Scientist: The target is a DUF4259 domain-containing protein from Actinomycetes: MGTWGPGPFDSDTAEDYLDELEEKSASGRLVAVTTTFRATTEDGTSSEILPEEVIAAAAVVAANLPAGASLEWSEDYSDVTDWLPKPVDPILASSAMRALENVFSENESFWRSWVNAEEREEARAELDRVKALLRSAYGGGSR

The starting design is a 90-residue minibinder: SNKNAEELFKAVEEAVFKLVAQMYASEKAVDPKSKMGKELAKLGDKIYAKMIKIVGNTSLSDKEKLEKIKKASAEYKKEAEKIIEKYKNQ

Predicted starting complex, target first:
Amino acid sequence: MGTWGPGPFDSDTAEDYLDELEEKSASGRLVAVTTTFRATTEDGTSSEILPEEVIAAAAVVAANLPAGASLEWSEDYSDVTDWLPKPVDPILASSAMRALENVFSENESFWRSWVNAEEREEARAELDRVKALLRSAYGGGSR
Amino acid sequence: SNKNAEELFKAVEEAVFKLVAQMYASEKAVDPKSKMGKELAKLGDKIYAKMIKIVGNTSLSDKEKLEKIKKASAEYKKEAEKIIEKYKNQ
Repeated sequence: MGTWGPGPFDSDTAEDYLDELEEKSASGRLVAVTTTFRATTEDGTSSEILPEEVIAAAAVVAANLPAGASLEWSEDYSDVTDWLPKPVDPILASSAMRALENVFSENESFWRSWVNAEEREEARAELDRVKALLRSAYGGGSR
Repeated sequence: SNKNAEELFKAVEEAVFKLVAQMYASEKAVDPKSKMGKELAKLGDKIYAKMIKIVGNTSLSDKEKLEKIKKASAEYKKEAEKIIEKYKNQ
């Protein structure tokens, strides 16, 4: 069993974002993560969203999918697999994937800013696992 | 081009967001432990289940999904107003 490297919740920005979500109800969290994904669109009025927030929001969606609910995501947010209304809407999963694509299509500098190449590769691998979980929710229908 | 198909899918996403936001706004306005809050939560669960069935139905086009989600939103609004009115003069 490999060691997970820097996880989707392992930054100060991600932790601040999750702390705000934790105080909400499940429906409030659903609205909040959806709002995060919508902010990655080409509507410039909401362009304050950070890559780490999009990654954290996407991981929350993945953690609430059947395949993600059996995984350990964080000791600090040990109940994260119960944060969203169930079942998770496949449209929400596809929105998360599109938001990740949007935030990284212009942002190769995000990955280049990692000083430690091994930590960068671990972070990429963890993000790839989140993406795979998201695809399992909507890609099974060939969408 | 597939511009109309993209516009319909985005309309479905928007309709889903508006429905969920509407339910959240109602939840936020009431004490969840009150009789009114419990009835609104039960209504919300019913409507969320309908929305999930609509979105997940591979036999429906996006246009059909949009129409059905709009109906679910109208149903939520109408039933939520009845619940709120029921408790208005307590």

Where do they meet?

Colleague: The binder's first two helices cover the target's helical stretches S27 to R38 and P90 to R98, plus its P85 to D89 loop. Every structure and binding outcome here is computed, not measured. Each trial is compared with the baseline, the best design so far.

Scientist: Do the binder swaps E13->W, F17->H and Y48->M improve complementarity?

Colleague: No, predicted binding worsens sharply, and no reliable pose emerges. E13 had a salt bridge to target R98, F17 lay against target T34 and R38, and Y48 held the target's loop. Any of these losses could matter.

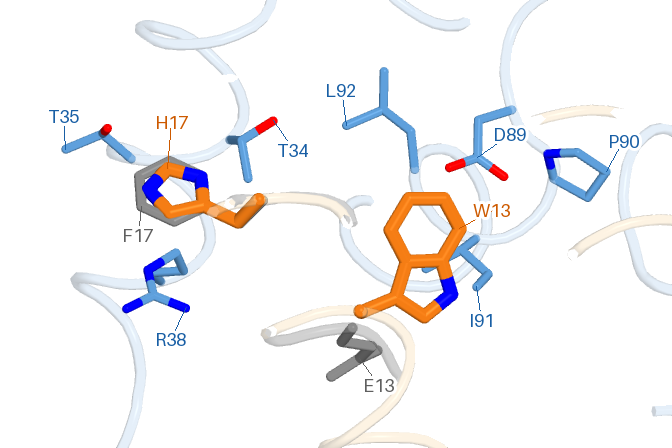
E13->W and F17->H overlaid on the baseline pose near target T34, R38 and I91, with old side chains gray, new ones orange and target residues blue. In every panel, a dashed line is a polar contact in that particular model; the text follows the consensus of the predictions, so the two can differ.

Scientist: What follows from A21->S with Y48->I?

Colleague: Decline, a steep one, with no trustworthy pose predicted. A21 only grazed target V31. Y48 rested on target P85 and hydrogen-bonded to the P87 backbone, which isoleucine's side chain cannot do.

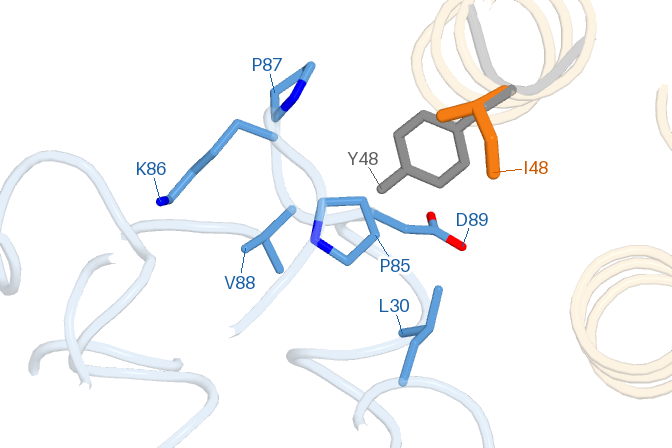
Y48->I overlaid on the baseline pose, beside target P85 to D89.

Scientist: Is the variant with E27->N and Y48->L a stronger binder?

Colleague: No, it's predicted to be much weaker, and its placement is uncertain. Leucine lacks tyrosine's hydroxyl, but replacing E27 may also disturb its hydrogen bond to target S27.

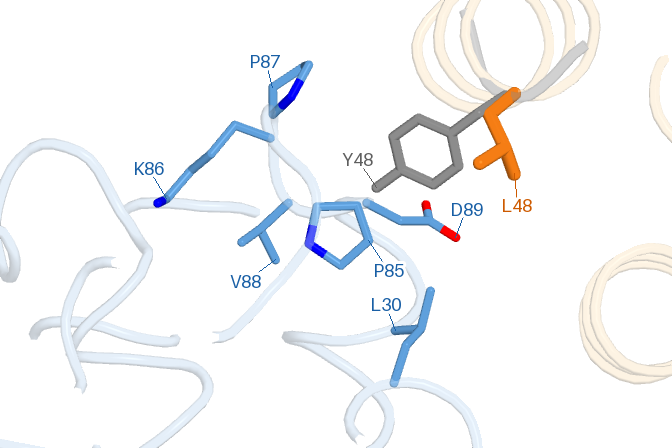
Y48->L overlaid on the baseline pose, near target P85 and P87.

Scientist: Is binding better after Y48->F and I52->V, or not?

Colleague: Not. It's far worse in the prediction, again without a dependable pose. Phenylalanine keeps the ring but drops the hydroxyl, while valine shortens a side chain that met target P87 and D89. Either could be responsible.

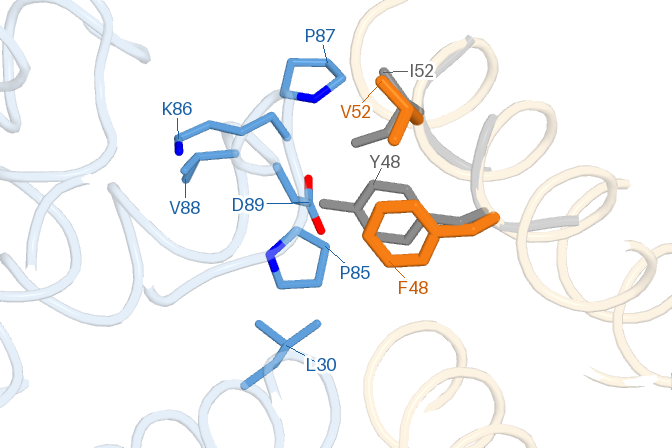
Y48->F and I52->V overlaid on the baseline pose, along target P85 to D89.

Scientist: What's the verdict on V20->I, M51->Q and G56->T?

Colleague: Favorable: stronger predicted binding, so this becomes the baseline. I20 still touches target L30. Q51 hydrogen-bonds to target D89, which methionine only brushed, and T56 reaches target P90, where glycine offered no side chain. Binder V16 and F17 also gain contact with target I91, and F17 with S95. The swaps share the credit.

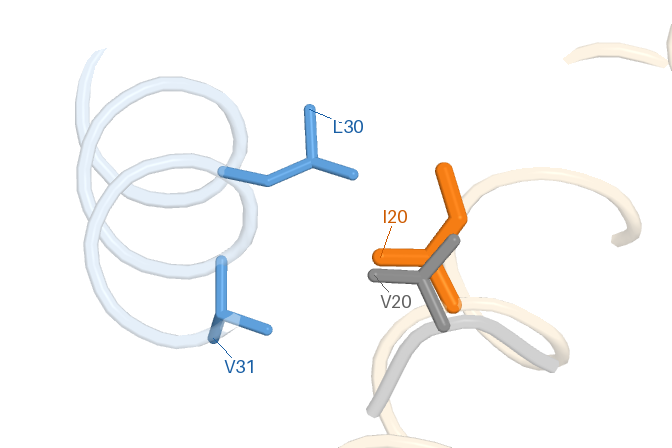
V20->I beside target L30 and V31.

Scientist: With F9->L, K10->R and I52->V, would binding suffer?

Colleague: Yes, it's expected to suffer badly. F9 lay against target I91 and R143, whereas leucine makes no lasting contact. V52 keeps target P87 but loses D89, and neither residue at binder position 10 engages the target. Lost packing is the likely cost.

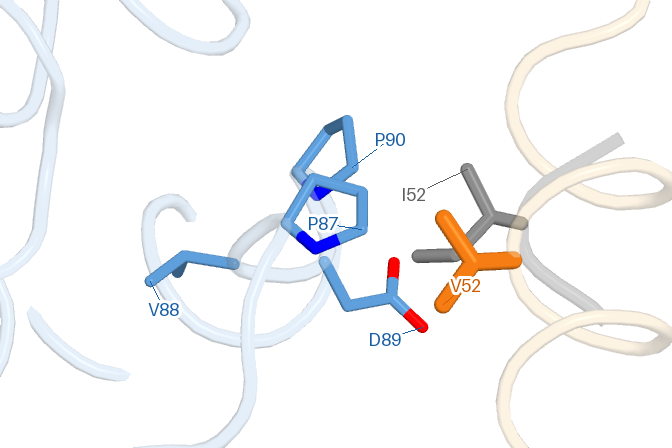
I52->V beside target P87 to P90.

Scientist: Do Q51->I and K68->A improve the fit?

Colleague: No, modelled binding worsens greatly. Isoleucine cannot donate glutamine's hydrogen bond to target D89, and the recent gains at binder V16 and F17 disappear. Position 68 makes no steady contact, so I suspect Q51->I, though it isn't isolated.

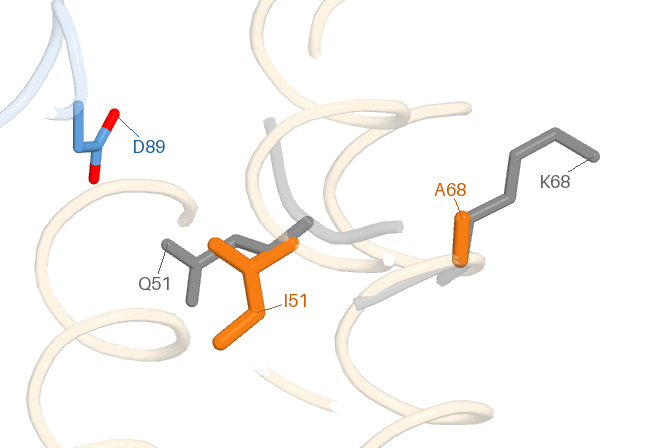
Q51->I and K68->A, with target D89 drawn.

Scientist: A verdict on Y24->T?

Colleague: Decline, in the prediction. Threonine still meets target S27 and V31 but loses G28. Glycine leaves its helix backbone exposed, and a broad ring probably covers that better.

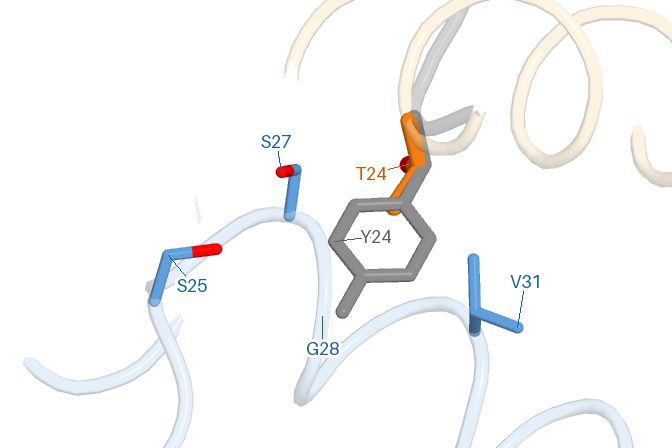
Y24->T beside target S27, G28 and V31.

Scientist: Does combining F9->E, F17->K and Y24->T make a stronger binder?

Colleague: No, a far weaker one is predicted, with no settled pose. Y24->T already costs something alone. The other swaps put charges where rings covered target I91, and lysine may also repel target R38.

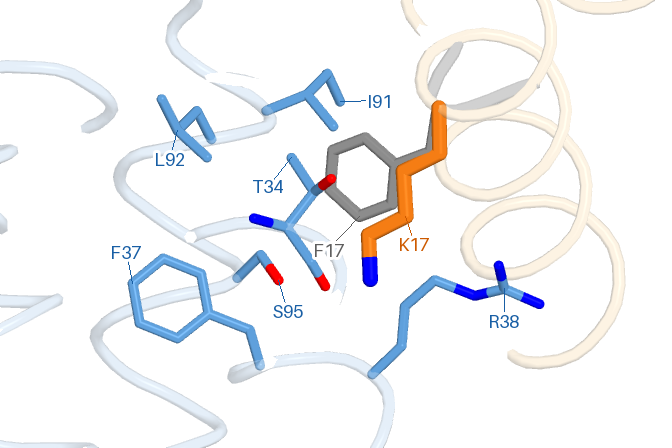
F17->K overlaid on the baseline pose, near target T34, R38 and I91.

Scientist: Is binding better after Y48->V alone?

Colleague: It's much worse, as modelled. Valine gives up both the packing on target P85 and the bond to the P87 backbone. Binder I20 gains target V31, but Y24 loses target S27 and T56 loses P90, suggesting that tyrosine steadies the wider interface.

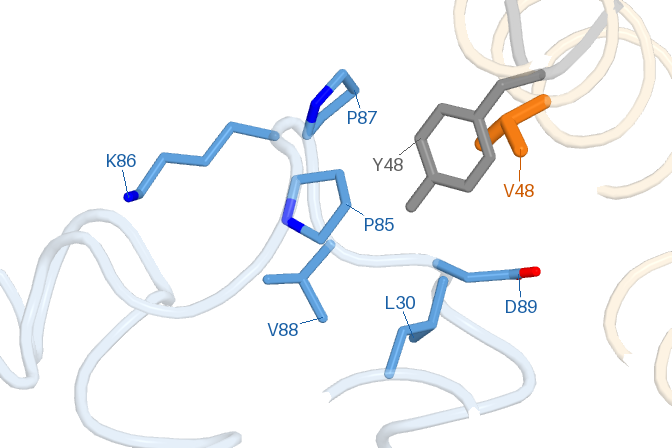
Y48->V beside target P85 to D89.

Scientist: And the verdict on F9->L by itself?

Colleague: Unfavorable: much weaker predicted binding. Leucine loses target I91 and R143 and merely skims R98. Being hydrophobic apparently isn't enough here without the ring's reach.

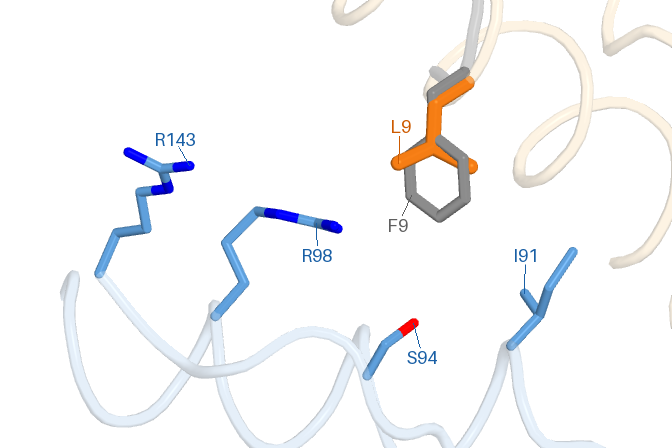
F9->L near target I91, R98 and R143.

Scientist: Would binding suffer with S26->I and K77->E?

Colleague: No, it's actually predicted to improve, and both swaps enter the baseline. Neither position steadily touches the target before or after, so the contacts don't explain the gain.

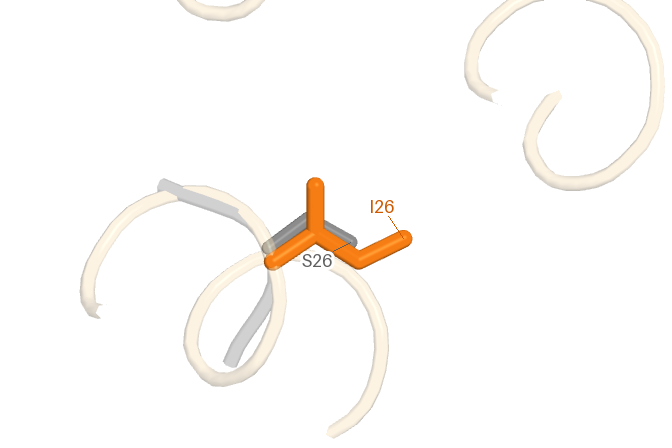
S26->I, with no target residue close enough to draw.

Scientist: Do V16->W, I20->L and Y24->L improve complementarity?

Colleague: No, computed binding drops steeply, and the pose is unresolved. Tryptophan might crowd target I91, where V16 sat. The leucines reshape the contact with target L30 and remove the ring over S27, G28 and V31. The effects can't be separated.

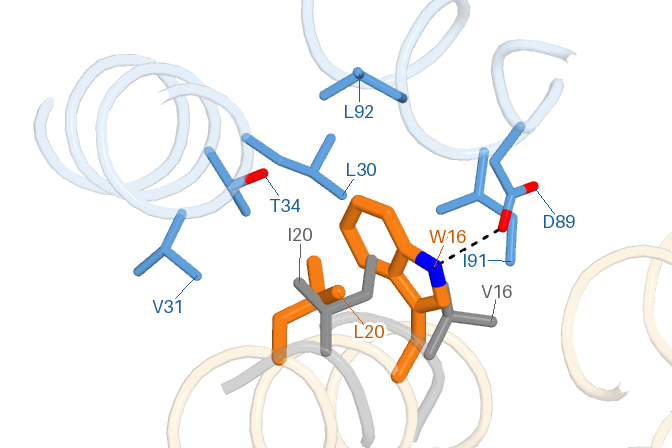
V16->W and I20->L overlaid on the baseline pose, near target L30 and I91.

Scientist: How would you sum up I20->W?

Colleague: Improvement, by prediction, and it joins the baseline. Isoleucine touched only target L30, while tryptophan adds T34, D89 and L92. Its large ring seems to fill the space between the target's helices, outweighing binder F17's loss of target S95 and I52's loss of P87.

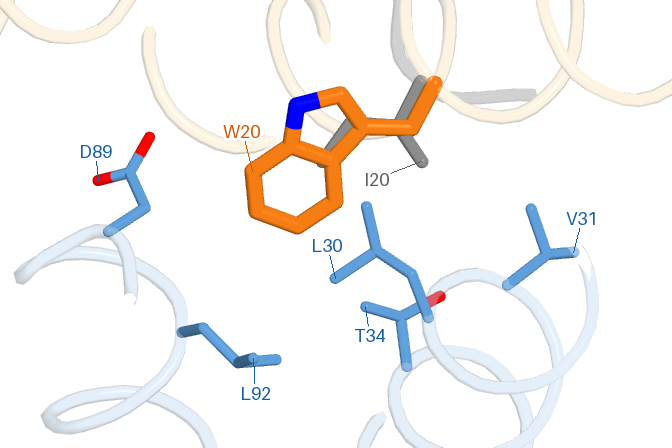
I20->W among target L30, T34, D89 and L92.

Scientist: Is the Y48->H variant a stronger binder?

Colleague: No, it's predicted to be far weaker. Tyrosine lay against target P85 and P87 and bonded to the P87 backbone, but histidine only brushes P85, K86 and P87. It is aromatic and can hydrogen-bond, yet is probably too short.

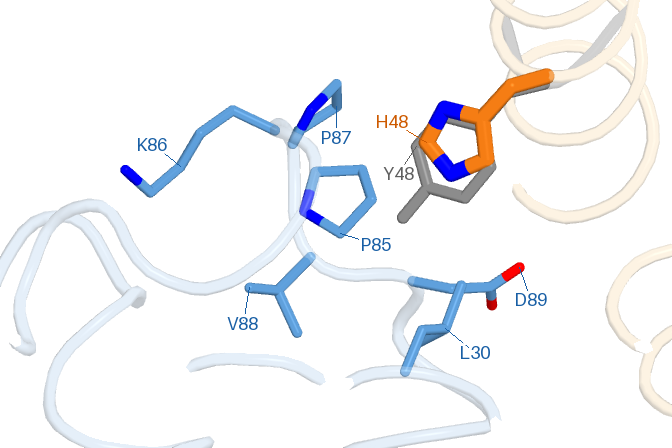
Y48->H beside target P85, K86 and P87.

Scientist: Is binding better after I52->L, or not?

Colleague: Not better; essentially unchanged in the prediction, so I52 stays. Leucine keeps target D89 and regains P87, with no clear benefit.

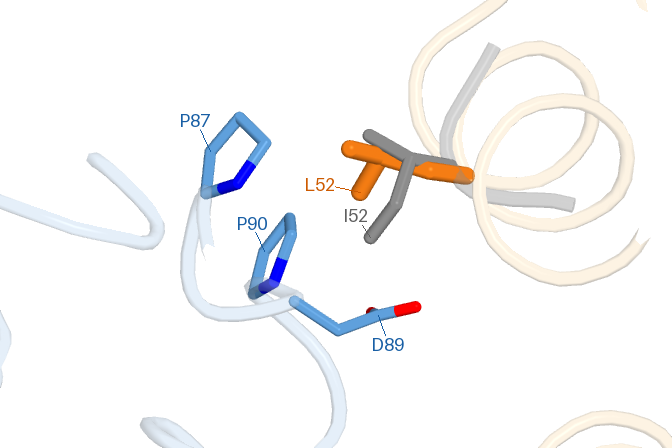
I52->L beside target P87, D89 and P90.

Scientist: Which design is best overall?

Colleague: The one carrying V20->W, S26->I, M51->Q, G56->T and K77->E. It's predicted to bind far better than the start, with a confidently modelled interface: SNKNAEELFKAVEEAVFKLWAQMYAIEKAVDPKSKMGKELAKLGDKIYAKQIKIVTNTSLSDKEKLEKIKKASAEYEKEAEKIIEKYKNQ

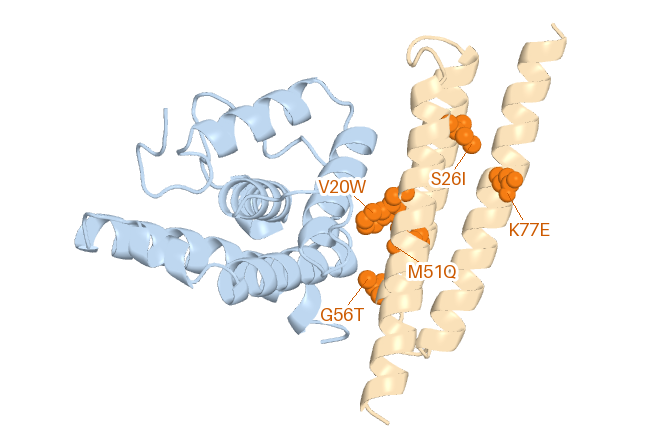
The whole final complex, with the target pale blue, the binder pale orange and side chains that differ from the start as orange spheres.

Scientist: So what does this target want from a binder?

Colleague: The predictions favor aromatic side chains along the binder's first helix: F9 on target I91, F17 across T34, R38 and I91, W20 between L30 and L92, and Y24 over G28. Binder V16 and V55 add compact hydrophobic cover for target I91, and E13 pairs with target R98, though none of those is tested alone.

On the second helix, they favor tyrosine at 48, which both covers the target's loop prolines and bonds to its backbone. Isoleucine or leucine serves at 52. A hydrogen-bond donor at 51 facing target D89 and threonine at 56 against P90 also look useful, though they arrive as part of a group.

Avoid shrinking the rings at 9, 24 and 48, and be wary of charges where rings cover target I91. Above all, keep Y48: every variant replacing it is predicted to bind far worse.